# Mutating an antibody against ribosomal protein bL9

The starting design is an antibody Fv that lies along a helical stretch of the large ribosomal subunit protein bL9 (rplI) from Lachnospira eligens. All structures and binding changes here are computed, not measured.

Target: MDVILLEDVKTLGKKGQIVKINDGYARNYVLPKKLGIEATAKNLNDLKLARKREEKEAAEELAAAKELAAKIKECTVTVSMKTGEGGRTFGTVSTKEVAEEAKKQLGLDIDKKKMKLDVPIKALGNYIIQIKLHKDVTAELTVKVVEK

Starting design: VH: EVQLVESGGGLVQPGRSLRLSCTASGFTFSDHYMDWVRQAPGKGLEWVAEIRDKDVFYTTYYAESVKGRFTISRDDSKSIVYLQMNSLRTEDTALYYCARGSSTSKYGYFDYWGKGTTVTVSS VL: DIQMTQSPSSVSASVGDRVTITCRASQSVVWWLNWYQQKPGKAPKLLIYYADALQSGVPSRFSGSGSGTDFTLTISSLQPEDFASYFCQQAYETPWTFGGGTKVEME

In silico complex, binder last:
Amino acid sequence: MDVILLEDVKTLGKKGQIVKINDGYARNYVLPKKLGIEATAKNLNDLKLARKREEKEAAEELAAAKELAAKIKECTVTVSMKTGEGGRTFGTVSTKEVAEEAKKQLGLDIDKKKMKLDVPIKALGNYIIQIKLHKDVTAELTVKVVEK
Amino acid sequence: EVQLVESGGGLVQPGRSLRLSCTASGFTFSDHYMDWVRQAPGKGLEWVAEIRDKDVFYTTYYAESVKGRFTISRDDSKSIVYLQMNSLRTEDTALYYCARGSSTSKYGYFDYWGKGTTVTVSS
Amino acid sequence: DIQMTQSPSSVSASVGDRVTITCRASQSVVWWLNWYQQKPGKAPKLLIYYADALQSGVPSRFSGSGSGTDFTLTISSLQPEDFASYFCQQAYETPWTFGGGTKVEME
């Protein structure tokens, strides 16, 4: 029986390979354990279509991430810091604060864990925060820190 | 318990606009895709639109019959999904259901449905 | 778009009967085929997802089978609460599409 492996099987081969095994071993072990499926024309076509569906969804996710990155590049979030006597600032601006203000000001729902600050935001001015949207897409958000 | 409550249906003339809302409760709304499905009187089910979750950037999909006229959107902070229906036609007359979709692209099924809100488009 | 064809459009049956409803896709949907039940004046209810997976709370008399283009919903012994319309729906690709429905009614 020809069988398509659904996972790596040391004694048989690698995931996705078609291997020839005896019918008893296939019917009593490999197929029931879901280590493989019979390599019929129907099953081969079904696996091809399942992979095609997965690839299409991955491509759509990548395209959506790129579109969002382009939108974020045009955005600016304004965050306030307290100043004391002489104009000194206190503390730092956190990624949590940036994420909250991005949602409030821009309707952007950004995971703070995907944000990267190269240096702490300790002073007034303009900063760029990198946001990892996808393994292949990083967005840049402009953060303007102003006096409260 | 999962609940989906649609509102905003009514009687409108062709060419007019209407906005439907669906208020969700009893589950983590932001983890789910949300869909609109309609049923014309005495007819079968027709999928209308889907909005996906934050992890796939709220990507939207539309039936060809409504593309360019309808816009699906969501507000995760309020647990509401919307359907903005512009340039309404008599063939848009239906009961509109809000449906909870899968949280992953692997599943694509509607496991909970609201009771629906009726839209009637007639001159 | 993937067209879904259900047959029969209606069936008359008695309590205790075995009922079989078929659904054919215009192209392979692999195993991405769902079944819904709809009673008059009510919203649809998911019965079977991905061809053969029984949704939680659905009685075991309901079963699904098939893959590719041809699918079957079976009610092994019809109960009074099973008189309803049944719809298949493909989940291979958008636009998601439904079959035309099958009305199961009392003989």
């Amino acid at each position: 029986m020809d069988v398509i492996l659904l996972e790596d099987v040391k004694t048989l081969g690698k995931k996705g390979q078609i291997v020839k095994i005896n019918d008893g071993y296939a019917r009593n072990y490999v197929l029931p354990k879901k280590l493989g499926i019979e390599a019929t024309a129907k099953n081969l076509n079904d696996l091809k279509l399942a992979r095609k569906r997965e690839e299409k969804e991955a491509a759509e996710e990548l395209a959506a991430a790129k579109e969002l990155a382009a939108k974020i590049k045009e955005c600016t979030v304004t965050v306030s810091m307290k100043t004391g006597e002489g104009g000194r600032t206190f503390g730092t601006v956190s990624t949590k604060e940036v994420a909250e203000e991005a949602k409030k000001q821009l309707g952007l729902d950004i995971d703070k864990k995907k944000m990267k600050l190269d240096v702490p935001i300790k002073a007034l001015g303009n900063y760029i925060i990198q946001i990892k949207l996808h393994k292949d897409v990083t967005a840049e958000l402009t953060v303007k820190v102003v006096e409260k | 318990e999962v609940q989906l409550v649609e509102s905003g249906g009514g009687l409108v003339q062709p060419g007019r606009s209407l906005r439907l809302s669906c208020t969700a409760s009893g589950f983590t709304f932001s983890d789910h895709y949300m869909d609109w499905v309609r049923q014309a009187p005495g007819k079968g089910l027709e999928w209308v639109a889907e909005i996906r979750d934050k992890d796939v950037f709220y990507t939207t999909y539309y039936a060809e019959s409504v593309k360019g006229r309808f816009t699906i959107s969501r507000d995760d902070s309020k647990s509401i999904v919307y359907l903005q229906m512009n340039s309404l036609r008599t063939e848009d007359t239906a009961l509109y259901y809000c449906a909870r979709g899968s949280s992953t692209s692997k599943y694509g099924y509607f496991d909970y449905w609201g009771k629906g809100t009726t839209v009637t488009v007639s001159s | 778009d993937i067209q879904m064809t259900q047959s029969p459009s209606s069936v008359s049956a008695s309590v205790g009967d075995r009922v079989t409803i078929t659904c054919r896709a215009s192209q392979s949907v692999v195993w991405w085929l769902n079944w819904y039940q709809q009673k008059p004046g009510k919203a649809p209810k998911l019965l079977i997802y991905y061809a053969d997976a029984l949704q939680s709370g659905v009685p075991s008399r309901f079963s699904g089978s098939g893959s590719g283009t041809d699918f079957t919903l079976t009610i092994s012994s019809l109960q009074p609460e099973d008189f309803a319309s049944y719809f298949c729906q493909q989940a291979y690709e958008t636009p998601w599409t439904f079959g035309g429905g099958t009305k199961v009614e009392m003989e």

Numbering runs sequentially along each chain. The light chain meets the target around Asp46, Leu49, Ala50 and Arg53. The heavy chain sits farther along, from target Glu60 to Leu68, and also reaches Asp109 and Leu133.

## Heavy Y58W and light Y92I

Heavy Tyr58 hydrogen-bonds to target Asp109, while light Tyr92 rests against target Leu49 and Arg53 and hydrogen-bonds to both. Would Y58W with Y92I tighten or loosen the grip?

Loosen it greatly, the model predicts. No reliable pose emerges, and either mutation could be responsible.

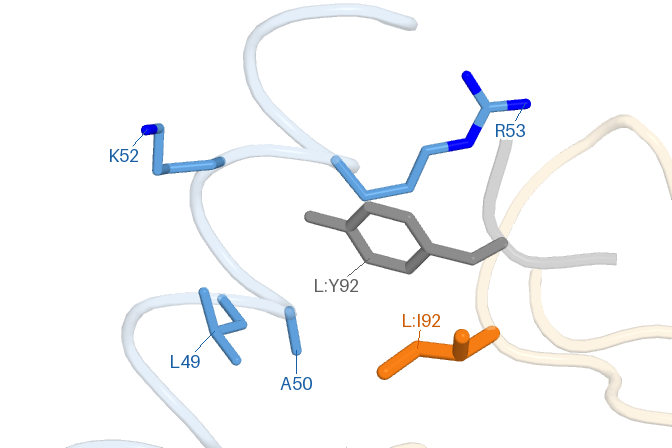
Light Y92I beside target Leu49, Ala50, Lys52 and Arg53, with the old side chain gray, the new one orange and target residues blue. Each close-up shows one of several predicted models, with close polar atoms joined by dashes; only those that persist from model to model count as bonds in the text.

## Heavy F57I and light W32Q

Heavy Phe57 covers target Ala64, Ala65, Leu68 and Leu133, and light Trp32 lies against target Ala50 and Arg53. Would F57I with W32Q make binding worse or better?

Far worse, by prediction, with no dependable placement. Removing two aromatic rings may cost too much packing, though their effects cannot be separated.

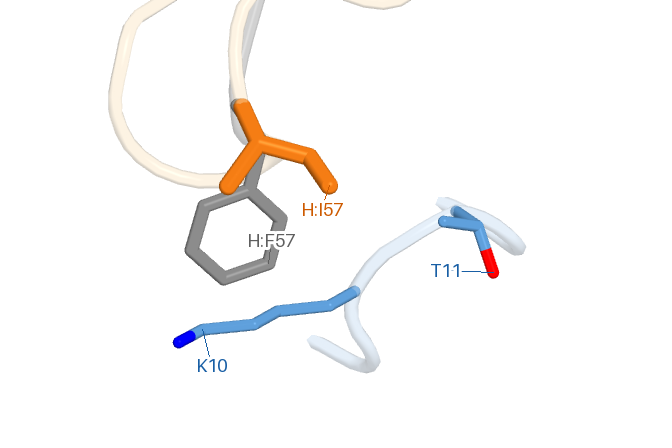
Heavy F57I with target Lys10 and Thr11, the old binder overlaid on the new pose.

## Light Y92R

How would Y92R alone, replacing the light-chain ring against target Leu49 and Arg53, change engagement?

It sharply weakens predicted engagement and leaves the pose uncertain. Arginine probably packs less well here, and it would put a positive charge beside target Arg53.

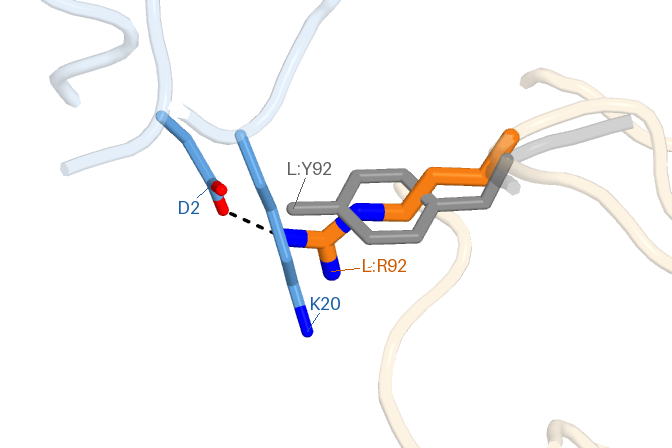
Light Y92R with target Asp2 and Lys20, the old binder overlaid on the new pose.

## Light V30W and A91W

Light Val30 touches target Asp46 and Leu49, and the backbone of light Ala91 hydrogen-bonds to target Arg53. Would two tryptophans tighten or loosen the grip?

The predicted grip is far looser, and the model cannot place the antibody with confidence. Two bulky rings may crowd sites that held small side chains.

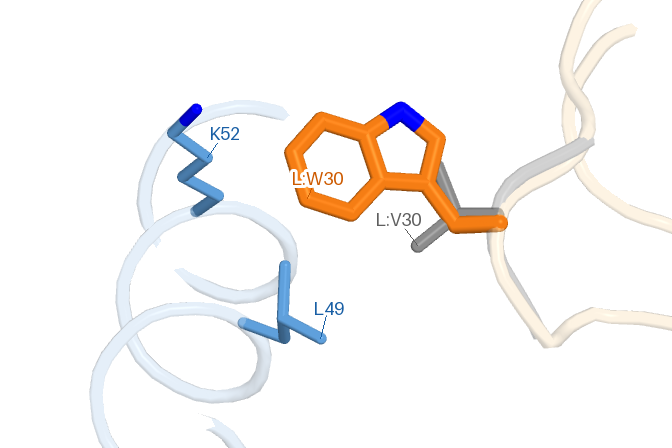
Light V30W with target Leu49 and Lys52, the old binder overlaid on the new pose.

## Light A91W

Light Ala91 holds target Arg53 through its backbone. Would A91W by itself make binding worse or better?

Worse in the model, though less so than the pair. Tryptophan keeps the backbone bond and leans on Arg53, and heavy Lys106 gains a salt bridge to target Glu57. However, light Ser28 loses its hydrogen bond to target Asp46, perhaps because the added bulk shifts the loops.

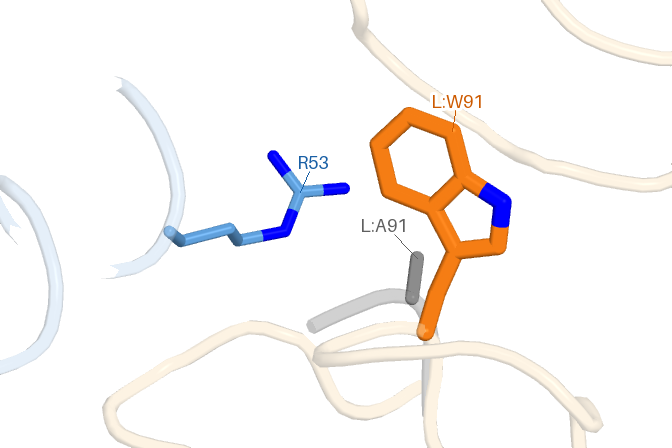
Light A91W beside target Arg53.

## Light W32Y and T94K

Light Trp32 touches target Ala50 and Arg53, while light Thr94 has no lasting target contact. How would W32Y with T94K change engagement?

It slightly strengthens predicted engagement, and this variant becomes the working design. Tyr32 keeps both contacts, and Lys94 forms salt bridges with target Glu57 and Glu60. Losses elsewhere, including the bridge from light Glu93 to target Lys56, may limit the gain, which cannot be assigned to either mutation alone.

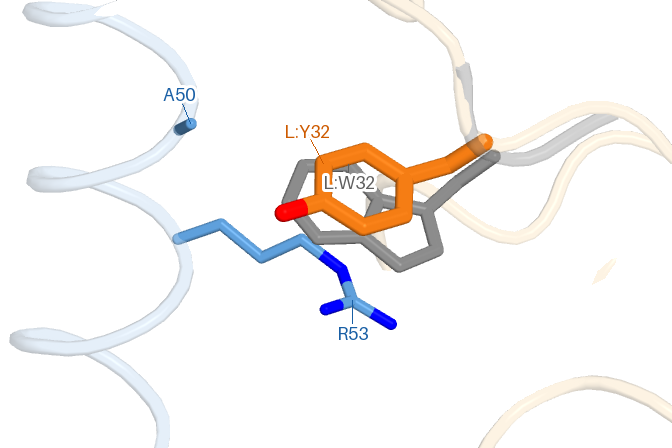
Light W32Y beside target Ala50 and Arg53.

## Heavy R52F and light A91G

In the working design, heavy Arg52 pairs with target Glu57, and light Ala91 keeps its backbone bond to target Arg53. Would R52F with A91G tighten or loosen the grip?

Loosen it severely, according to the model, which finds no trustworthy pose. Phenylalanine cannot make the salt bridge, and glycine may leave its loop too flexible. Either could contribute.

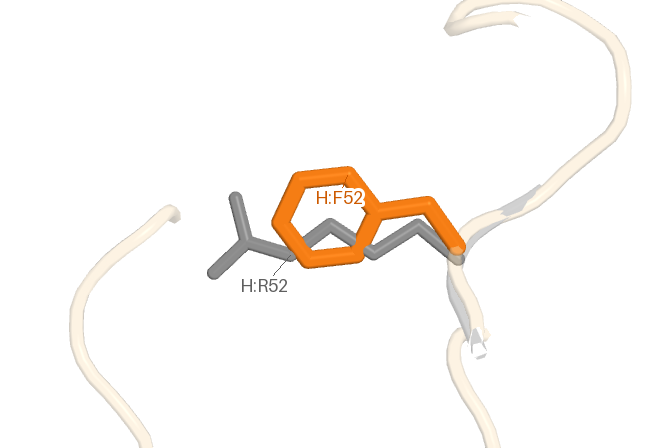
Heavy R52F, the old binder overlaid on the new pose, with no target residue near enough to draw.

## Heavy K54I

Heavy Lys54 lies against target Asp109, Ile110 and Asp111, forming a salt bridge with Asp109. Would K54I make binding worse or better?

Neither, by prediction, so lysine stays. Isoleucine touches only Asp111, and heavy Tyr58 loses its bond to target Asp109. Gains elsewhere, such as heavy Phe57 against target Ala64, may compensate.

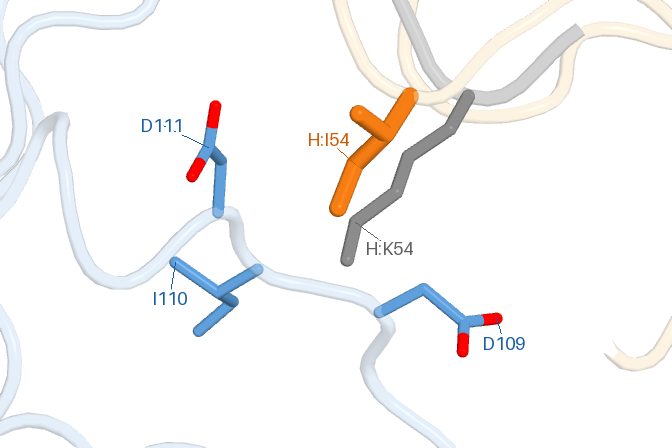
Heavy K54I beside target Asp109, Ile110 and Asp111.

## Heavy V56R and light A91S

Heavy Val56 rests on target Glu61, and the light Ala91 backbone bonds to target Arg53. How would V56R with A91S change engagement?

It strengthens modelled engagement, and both mutations join the working design. Arg56 keeps the Glu61 contact and adds a salt bridge, while Ser91 preserves the backbone bond. Heavy Arg52 also gains a bridge to target Glu60, although light Lys94 loses one to Glu57. Better charge matching is a plausible reason, but neither mutation is tested alone.

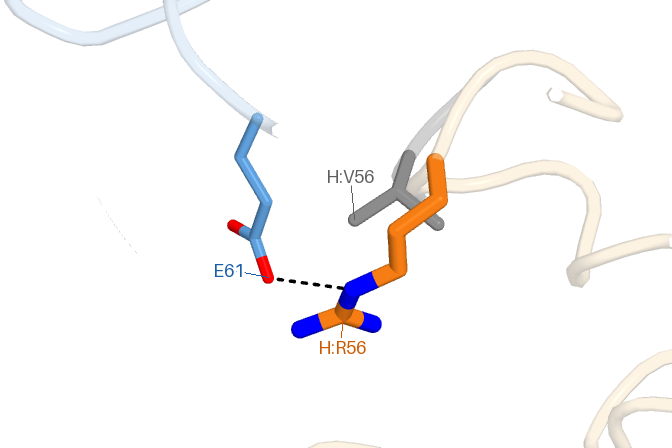
Heavy V56R beside target Glu61.

## Light V30T

Light Val30 now touches target Asp46, Leu49 and Ala50. Would V30T tighten or loosen the grip?

Likely neither, the model suggests, and valine stays. Threonine touches the same three residues, probably because it shares valine's branched shape.

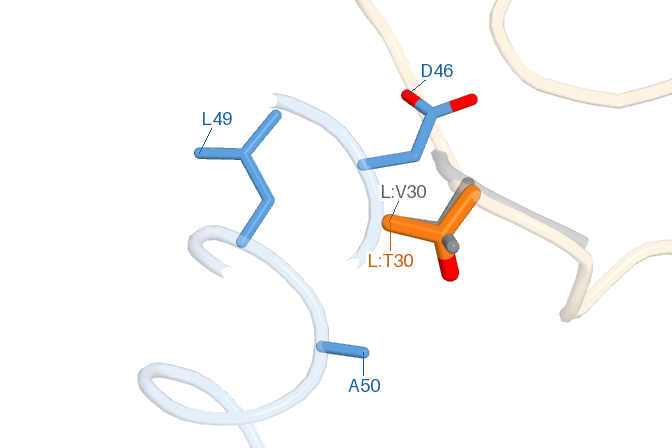
Light V30T beside target Asp46, Leu49 and Ala50.

## Light V30S

Would swapping that same valine, against target Asp46, Leu49 and Ala50, for serine make binding worse or better?

Better, by prediction, and V30S is carried forward. Serine touches Asp46 and hydrogen-bonds to its backbone, while light Trp31 and Ser67 also gain contacts with it. Since threonine's hydroxyl brings no gain, serine's smaller size may be what lets this region settle against the helix.

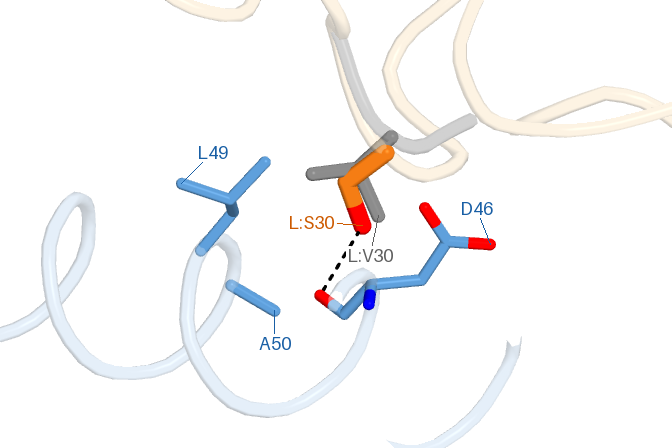
Light V30S beside target Asp46, Leu49 and Ala50.

## Heavy K54L

Heavy Lys54 still touches target Asp109 and pairs with its charge. How would K54L change engagement?

It leaves predicted engagement about unchanged and is not kept. Leucine contacts target Asp109 and Asp111 without the salt bridge. Heavy Asp76 no longer sits near the like-charged Asp109, which may offset the loss.

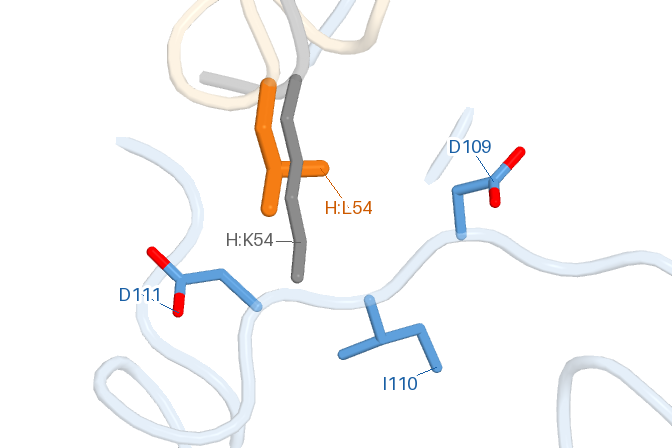
Heavy K54L beside target Asp109, Ile110 and Asp111.

## Light K94Y

Light Lys94 now bridges both target Glu57 and Glu60 again. Would K94Y tighten or loosen the grip?

The computed grip is about the same, so lysine remains. Tyrosine finds no stable target contact, but heavy Tyr33 gains a hydrogen bond to target Glu57. The lysine's bridges appear dispensable in this setting.

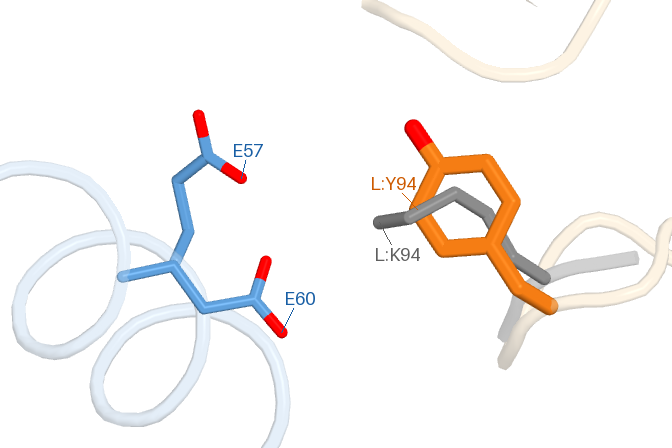
Light K94Y with target Glu57 and Glu60.

## Light Y32D

Light Tyr32 lies against target Ala50 and Arg53. Would Y32D make binding worse or better?

Far worse in the prediction, with no reliable pose, so tyrosine stays. Aspartate could in principle pair with arginine, but this site seems to need the broad ring that tryptophan and tyrosine supply.

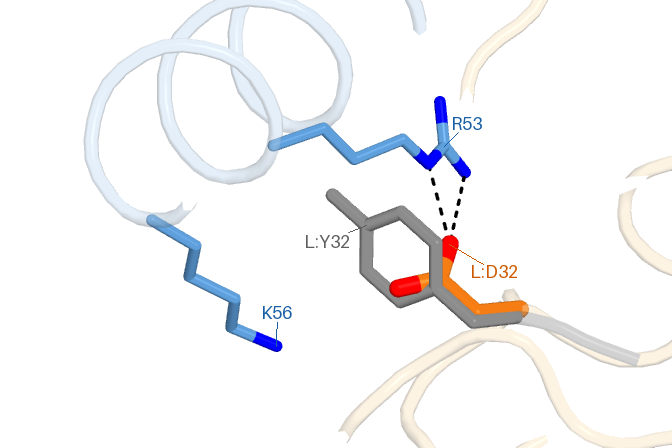
Light Y32D with target Arg53 and Lys56, the old binder overlaid on the new pose.

## Heavy V56R with light V30S, W32Y, A91S and T94K

The best design overall carries these five mutations. It is predicted to bind far better than the start, with a confidently modelled interface.

Final design: VH: EVQLVESGGGLVQPGRSLRLSCTASGFTFSDHYMDWVRQAPGKGLEWVAEIRDKDRFYTTYYAESVKGRFTISRDDSKSIVYLQMNSLRTEDTALYYCARGSSTSKYGYFDYWGKGTTVTVSS VL: DIQMTQSPSSVSASVGDRVTITCRASQSVSWYLNWYQQKPGKAPKLLIYYADALQSGVPSRFSGSGSGTDFTLTISSLQPEDFASYFCQQSYEKPWTFGGGTKVEME

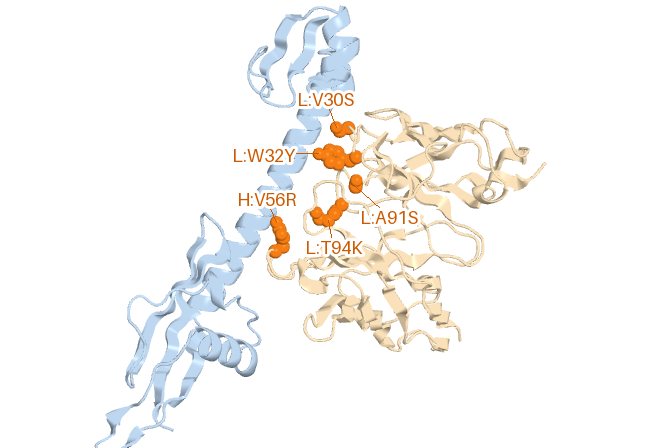
The whole final complex, with the target pale blue, the binder pale orange and side chains that differ from the start as orange spheres.

## What this target wants

The predictions favor aromatic rings at light 32 and 92, covering target Leu49, Ala50 and Arg53, with backbone hydrogen bonds from both antibody chains also holding Arg53. They favor small residues nearby: serine at light 30, against target Asp46, and serine or alanine at light 91.

Farther along, the favored design sets arginines at heavy 52 and 56 against target Glu57, Glu60 and Glu61. Heavy Phe57 covers the hydrophobic patch around target Leu68, and heavy Tyr58 bonds to target Asp109. These four positions change only in paired mutations, so their individual importance is less certain.

Not every salt bridge appears essential, since heavy 54 and light 94 tolerate the uncharged replacements tried. What the predictions discourage is bulk at light 91 and probably light 30, and trading the rings at light 32 or 92 for charged side chains.